Nanobody design against a polyhydroxyalkanoic acid system protein

The surface this nanobody covers is mostly β-strand, with adjoining loops, and belongs to a polyhydroxyalkanoic acid system protein from Planctomycetia. Every structure and effect described here is a model's prediction, and none has been checked by experiment.

Target sequence, possibly a single domain: MPGFLTAVDHSLGQAEAQARVSTFLDQVQKQYQDMVSSWSGEWEENELNFELIAMNMKVTGVLEVTEDAVLVGGKIPFAMMMFKGRMENTMREELRKLLA

Starting nanobody: EVQLQASGGGLVQAGGSLRLSCAASGSFVSIAAGAWYRQSPGKERELVAKSYGESAKYADSVKGRFTISNDAAKNTVDLQMNSLKPEDTAVYYCNAAVFFEVNGRIYKPYVWGQGTQVTVSS

Predicted starting complex, target first:
């Protein structure tokens, strides 16, 4: 199953970067409530296992925050594969802003 | 069930070049971040190069001579080694964060490849 993948470096250290990512995800969930049917995410130390359902489409994946990078990747429905590039670019740009 | 295969090692004269490649094998996988380490006899394994996002870091001893690159299309992490010296002789190991899916669940282990020998003769 093809998926999506992005990685963004940072110089914040793991703890600060993880706090920013966690806050950002809460904000995105709130901002896009009308389009999101379901969100779940469980942190195990520095890794987040997540599932997002929006518009009856399911996106699942793993996000990891390290001392110098954030890695995120996952599975999207086949029907969304034509949007893979936009999703990766948007995610990369948002993470770059967040972690600057 | 996910494996990394390192290749490209060999014997080369000082001043020469080699390109190491680390490829993920198995059901579909994606390499997010990769690194190359090396180990000489009697020494501890040391980081040679690390790639994450569009950034890379290098050991001081290889800066300017080695280049690490990720190729998402080929699903590889490569190490181009130029201007090789006898002291670069070592077994080279790749390590990468690899995304893969099993039964709808996504995993991202860090996986080691088998070593590939690089020998640089003077």
């Amino acid at each position: 199953m093809p998926g999506f993948l992005t990685a963004v470096d940072h110089s914040l250290g793991q703890a600060e970067a993880q706090a920013r990512v966690s806050t950002f995800l809460d904000q995105v969930q709130k901002q896009y409530q009308d389009m999101v049917s379901s969100w779940s995410g469980e942190w195990e130390e520095n890794e987040l296992n997540f599932e997002l359902i929006a518009m009856n489409m399911k996106v699942t994946g793993v996000l990891e925050v390290t001392e110098d990078a954030v890695l995120v990747g996952g599975k999207i429905p086949f029907a969304m594969m034509m949007f893979k590039g936009r999703m990766e670019n948007t995610m990369r740009e948002e993470l770059r802003k967040l972690l600057a | 069930e996910v494996q990394l295969q390192a290749s490209g090692g060999g014997l080369v004269q000082a001043g020469g070049s080699l390109r190491l490649s680390c490829a993920a094998s198995g059901s579909f996988v994606s390499i997010a971040a990769g690194a190359w380490y090396r180990q000489s006899p009697g020494k501890e394994r040391e980081l040679v190069a690390k790639s994450y996002g569009e950034s890379a870091k290098y050991a001081d001893s290889v800066k300017g001579r080695f280049t690490i690159s990720n190729d998402a299309a080929k699903n590889t992490v490569d190490l181009q080694m130029n201007s090789l010296k006898p002291e670069d002789t070592a077994v080279y190991y790749c390590n990468a964060a690899v995304f893969f899916e099993v039964n709808g669940r996504i995993y991202k282990p860090y996986v080691w490849g088998q070593g590939t020998q690089v020998t640089v003769s003077s």

Residues are numbered sequentially along each chain, not by an antibody scheme. At the start, the binder's CDR1 lies over target L5 and L71, CDR2 meets the target's D9, D68 and A69, and CDR3 crosses the strands bearing V62, E64 and K75. Each variant edits the template, meaning the leading design at that point, and is judged against it.

1. A97->N with F99->Q, both in CDR3, is expected to reduce affinity sharply. In the template, A97 grazes target L71, while F99 rests on target L5, V62, V72 and G73. The model cannot place the variant reliably, so its contacts are unknown. Burying polar amides against this nonpolar patch is probably costly. The template is unchanged.

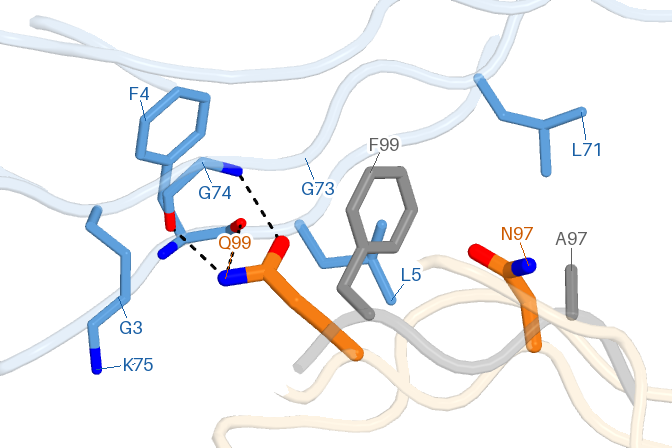
F99->Q and A97->N near target L5, L71 and G73, with old side chains in gray, new ones in orange and target residues in blue. Here and below, any dashes link polar atoms that lie close in one sampled model; a bond that most other predictions lack is treated as absent in the text.

2. A33->L in CDR1 with Y52->F in CDR2 is computed to be favorable. Both keep their target partners: L71 for position 33, and D9, D68 and A69 for position 52. Elsewhere, binder V29 reaches target K75, binder E54 meets target R92, and binder R105 pairs with target E44. A larger aliphatic group and a ring without a hydroxyl may fit more snugly, though their shares cannot be separated. This becomes the template.

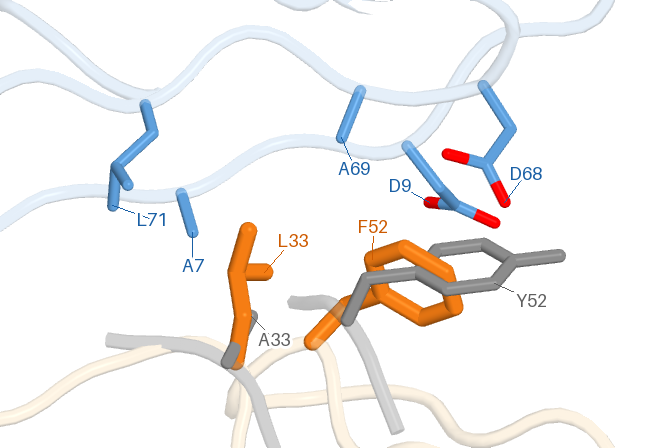
Y52->F and A33->L with target D9, D68, A69 and L71.

3. L33->T in CDR1 with E54->Y in CDR2 is less likely to bind, by the model. T33 still touches target L71, but binder F99 and K108 no longer do. Y54 lies against target R92 without the salt bridges that glutamate makes to R92 and R96. Losing the negative charge beside these helical arginines is a plausible cause. Neither edit is kept.

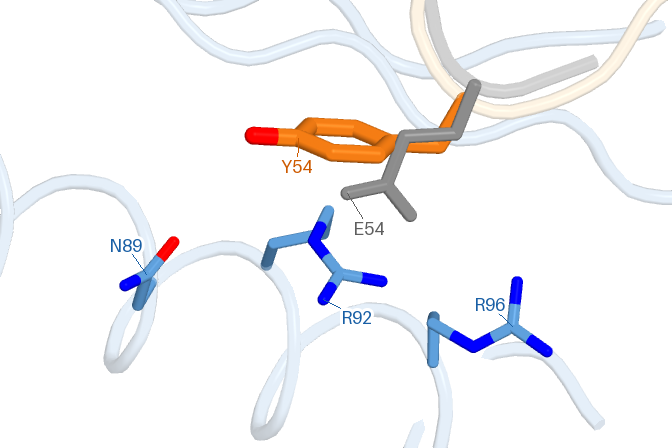
E54->Y beside target R92 and R96.

4. F52->Y in CDR2 with K108->A in CDR3 is predicted to be very damaging. Y52 keeps the ring's contacts and adds a hydrogen bond to target D68. A108 is too short to replace the lysine's salt bridges to target E47 and E64 or its close contact with L71, and binder Y110 loses its hydrogen bond to E64. The new bond apparently cannot make up for these losses, and the template stays.

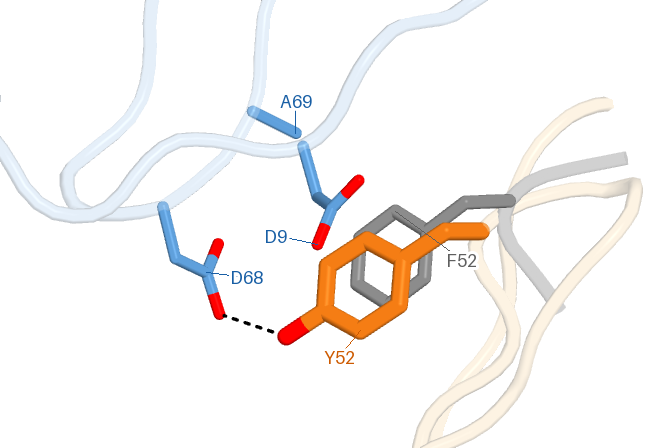
F52->Y with target D9, D68 and A69.

5. G53->S in CDR2 with I106->L in CDR3 is expected to enhance affinity. The glycine has no consistent partner, whereas S53 hydrogen-bonds to target T6 and the backbone of A7, including a backbone-to-backbone bond. Position 106 retreats from target G61, V62 and K75, keeping G74. In CDR1, F28 gains a backbone bond to target M1 and S30 meets target P2. Anchoring to the strand seems the likelier benefit, though it is not isolated. Both edits enter the template.

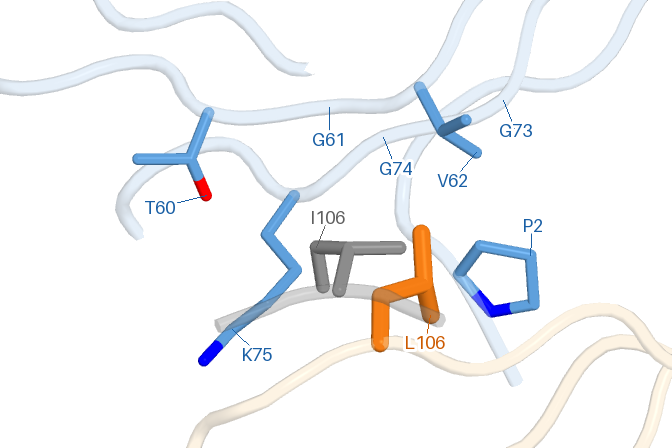
I106->L among target G61, V62, G74 and K75.

6. F28->G and L33->A in CDR1, F52->Y in CDR2 and Y110->D in CDR3 are together computed to be strongly unfavorable. G28 loses the backbone bond to target M1, and A33 only brushes target A7 and L71. Y52 again hydrogen-bonds to target D68, but binder K57 loses its salt bridge there. D110 gives up the tyrosine's hold on target E64, which may repel it. The blame cannot be divided, and all are discarded.

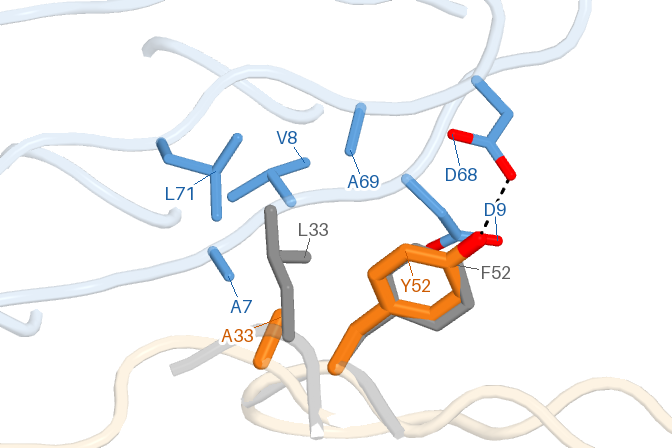
F52->Y and L33->A with target A7, D9, D68 and L71.

7. With E54->K in CDR2 and E101->Q in CDR3, the nanobody is far less likely to bind, by the model. K54 disengages from target R92 and R96, as like charges would. Q101 touches target M1 and K75, but offers K75 a hydrogen bond in place of a salt bridge. Both edits remove an acid facing basic residues, which probably explains the drop. The template stands.

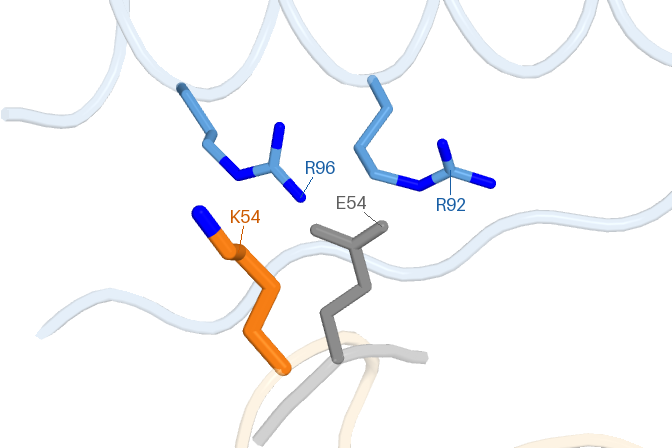
E54->K with target R92 and R96.

8. K50->Y with F52->H, both in CDR2, is expected to reduce affinity greatly. Y50 trades a salt bridge with target D68 for a hydrogen bond. H52 bonds to target D9 but shifts from D68 and A69 toward A7 and L71. CDR1 also loses contacts with target M1, P2 and L5, suggesting that the disturbance spreads across the interface. The edits are dropped.

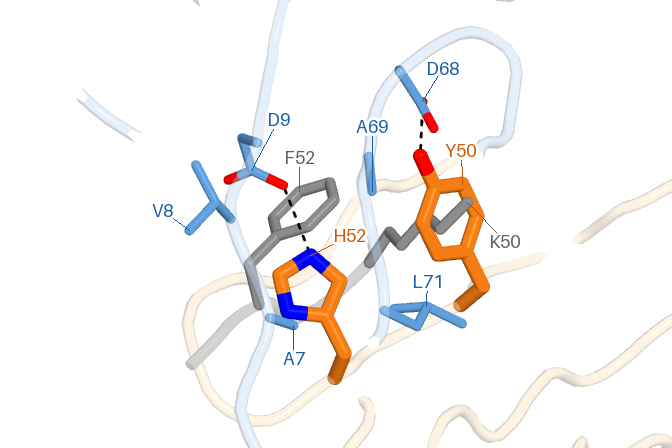
F52->H and K50->Y with target A7, D9, D68 and L71.

9. F99->L with L106->V, both in CDR3, is computed to be unfavorable. L99 keeps target L5 and G73 and adds G74, but loses P2, V62 and L71. V106 moves from target G74 to G61, V62 and K75. Both side chains remain hydrophobic, so size and shape probably matter: leucine covers less of this surface than a ring. The template is retained.

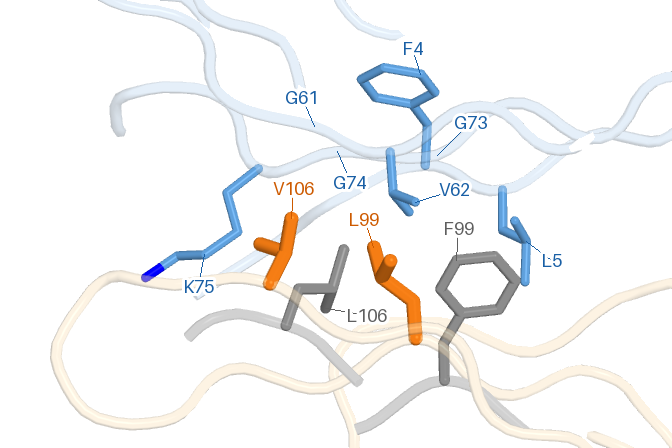
F99->L and L106->V over target L5, V62, G73 and G74.

10. F52->M in CDR2 with E101->I in CDR3 is predicted to be severely damaging. The template sets a rigid ring against target D9, D68 and A69 and an acid against target K75. Methionine is flexible and isoleucine cannot form a salt bridge, but no trustworthy arrangement of the complex emerges to show which matters. Neither is carried forward.

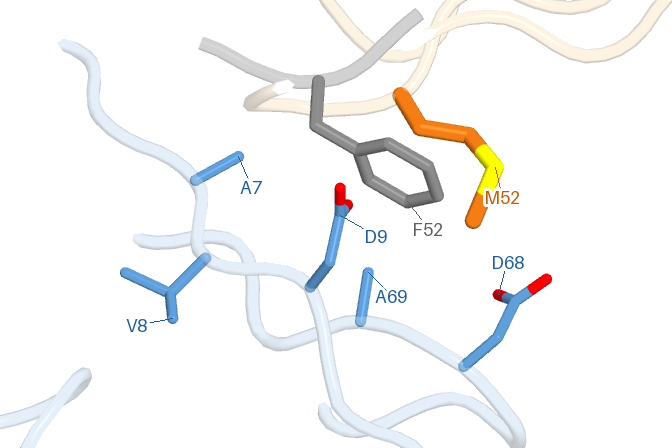
F52->M near target D9, D68 and A69.

11. F99->I with E101->D, both in CDR3, is computed to be highly unfavorable. Of the phenylalanine's target partners, I99 keeps G73 but loses P2, L5, V62 and L71. D101 preserves the salt bridge to target K75, although binder G104 loses its backbone bond to that lysine. The missing ring is the stronger suspect, but the shorter acid may contribute. The template does not change.

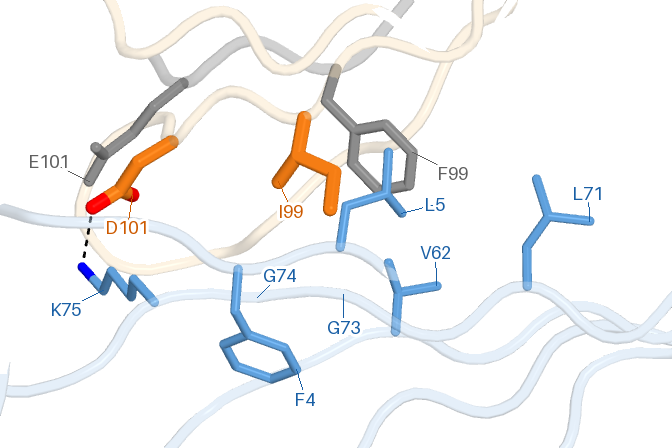
F99->I and E101->D with target L5, V62, G73 and K75.

12. F28->W, S30->F and L33->A in CDR1, with K108->L in CDR3, are predicted to be advantageous. W28 exchanges the backbone bond to target M1 for contact with P2 and K75, and F30 covers target M1 and P2. A33 only skims target A7 and L71. L108 gives up salt bridges to target E47 and E64 and settles among L5, V62, L71 and V72, while binder R105 pairs with target E44 and E47. Added nonpolar burial plausibly outweighs the losses, which include binder K57's bridge to target D68. The whole set passes into the template.

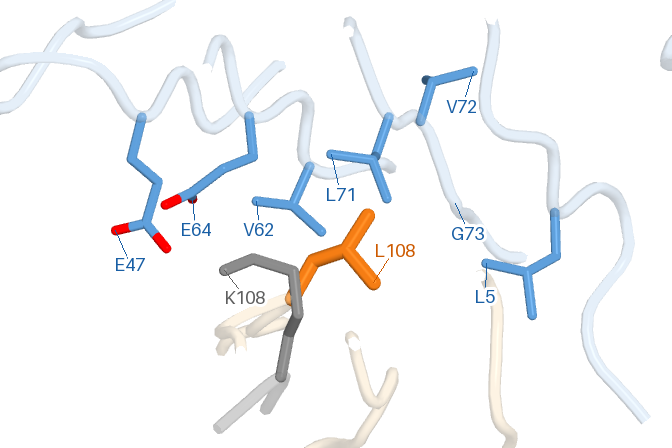
K108->L with target L5, E47, V62, E64, L71 and V72.

13. S53->Y in CDR2 with R105->K in CDR3 is expected to reduce affinity. Y53 lies on target L5 and T6 and bonds to the L5 backbone, but loses serine's hydrogen bonds to T6 and A7. K105 keeps the bridge to target E44 while losing E47 and N49. The ring may be too bulky for the strand pairing, and lysine lacks arginine's broad charged tip. Both are set aside.

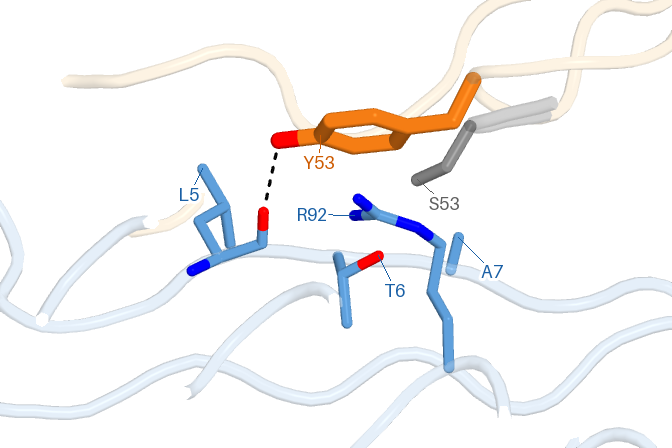
S53->Y beside target L5, T6 and A7.

14. W28->Y in CDR1, S53->N in CDR2, and E101->D and Y110->W in CDR3 make binding less likely, by the model. Y28 swaps target P2 for M1, bonding to its backbone, and keeps K75. N53 preserves the bonds to target T6 and A7 and reaches R92. D101 still pairs with target K75, and W110 still touches target L71. Binder R105 loses target N49, but such modest changes do not clearly explain the result. The template stays.

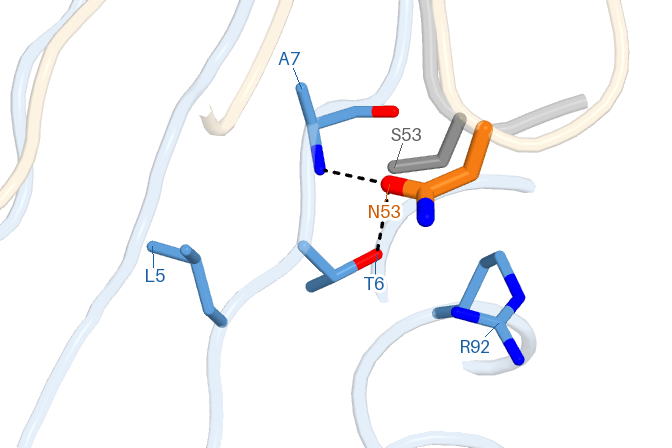
S53->N with target T6, A7 and R92.

15. A33->L in CDR1 with K50->R in CDR2 is predicted to be damaging. L33 restores close contact with target A7 and L71, and R50 keeps the bridge to target D68. However, binder W28 loses target P2 and K75, and binder R105 loses target E47. Extra bulk may shift the binder, so leucine's place in variant 2 does not guarantee a benefit here. Neither edit is adopted.

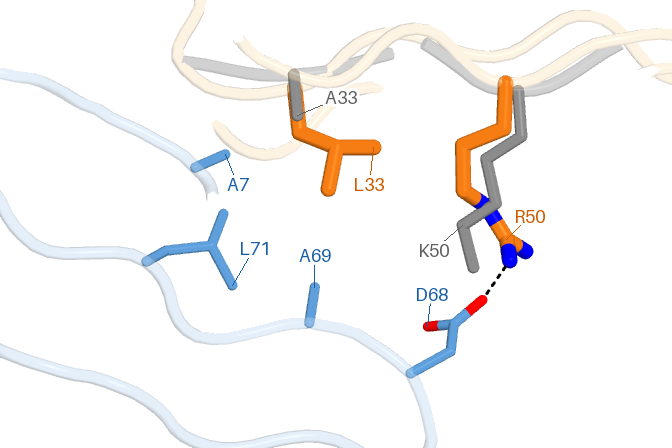
A33->L and K50->R with target A7, D68 and L71.

16. F30->I in CDR1, F52->V and S55->D in CDR2, and Y107->F in CDR3 are expected to reduce affinity substantially. I30 leaves target M1 and P2 and merely grazes L5. V52 keeps target D9 and A69 and adds A7 and V8. D55 loses serine's hydrogen bond to target D9, probably through repulsion, and binder S53 loses bonds to target T6 and A7. Position 107 remains marginal, near target E47 and V62. The template is kept.

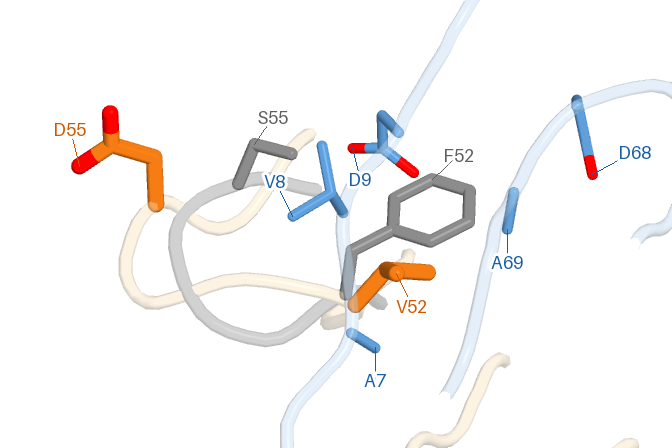
F52->V and S55->D with target A7, V8, D9 and A69.

The best design overall is variant 12, which is computed to be far more favorable than the start and has a confidently modelled interface. It carries F28->W, S30->F, Y52->F, G53->S, I106->L and K108->L, with position 33 back at alanine.

Final nanobody: EVQLQASGGGLVQAGGSLRLSCAASGSWVFIAAGAWYRQSPGKERELVAKSFSESAKYADSVKGRFTISNDAAKNTVDLQMNSLKPEDTAVYYCNAAVFFEVNGRLYLPYVWGQGTQVTVSS

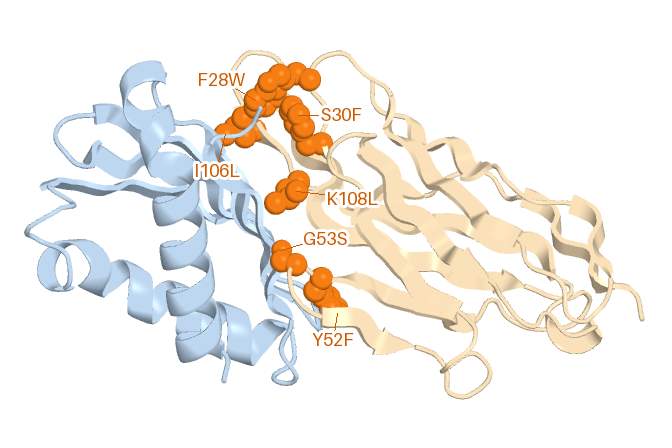
The final complex, with the target in pale blue, the binder in pale orange and side chains that differ from the start as orange spheres.

Because the edits come in groups, this target's preferences are inferences. The predictions favor a hydrophobic core, with binder F99, L106 and L108 covering the patch around target L5, V62, L71 and G73, and aromatic W28 and F30 over the target's N-terminus. In CDR2, they favor phenylalanine at 52 and small hydrogen-bonding side chains at 53 and 55, facing target T6, A7 and D9. Around the rim, they favor complementary charges: binder K50 with target D68, E54 with R92 and R96, E101 with K75, and R105 with E44 and E47.

The variants predicted to fare worse suggest avoiding polar or non-aromatic replacements for binder F99, alanine at 108 and a bulky ring at 53. They also argue against removing the acids at 54 and 101, or placing new acids opposite target D9 or E64.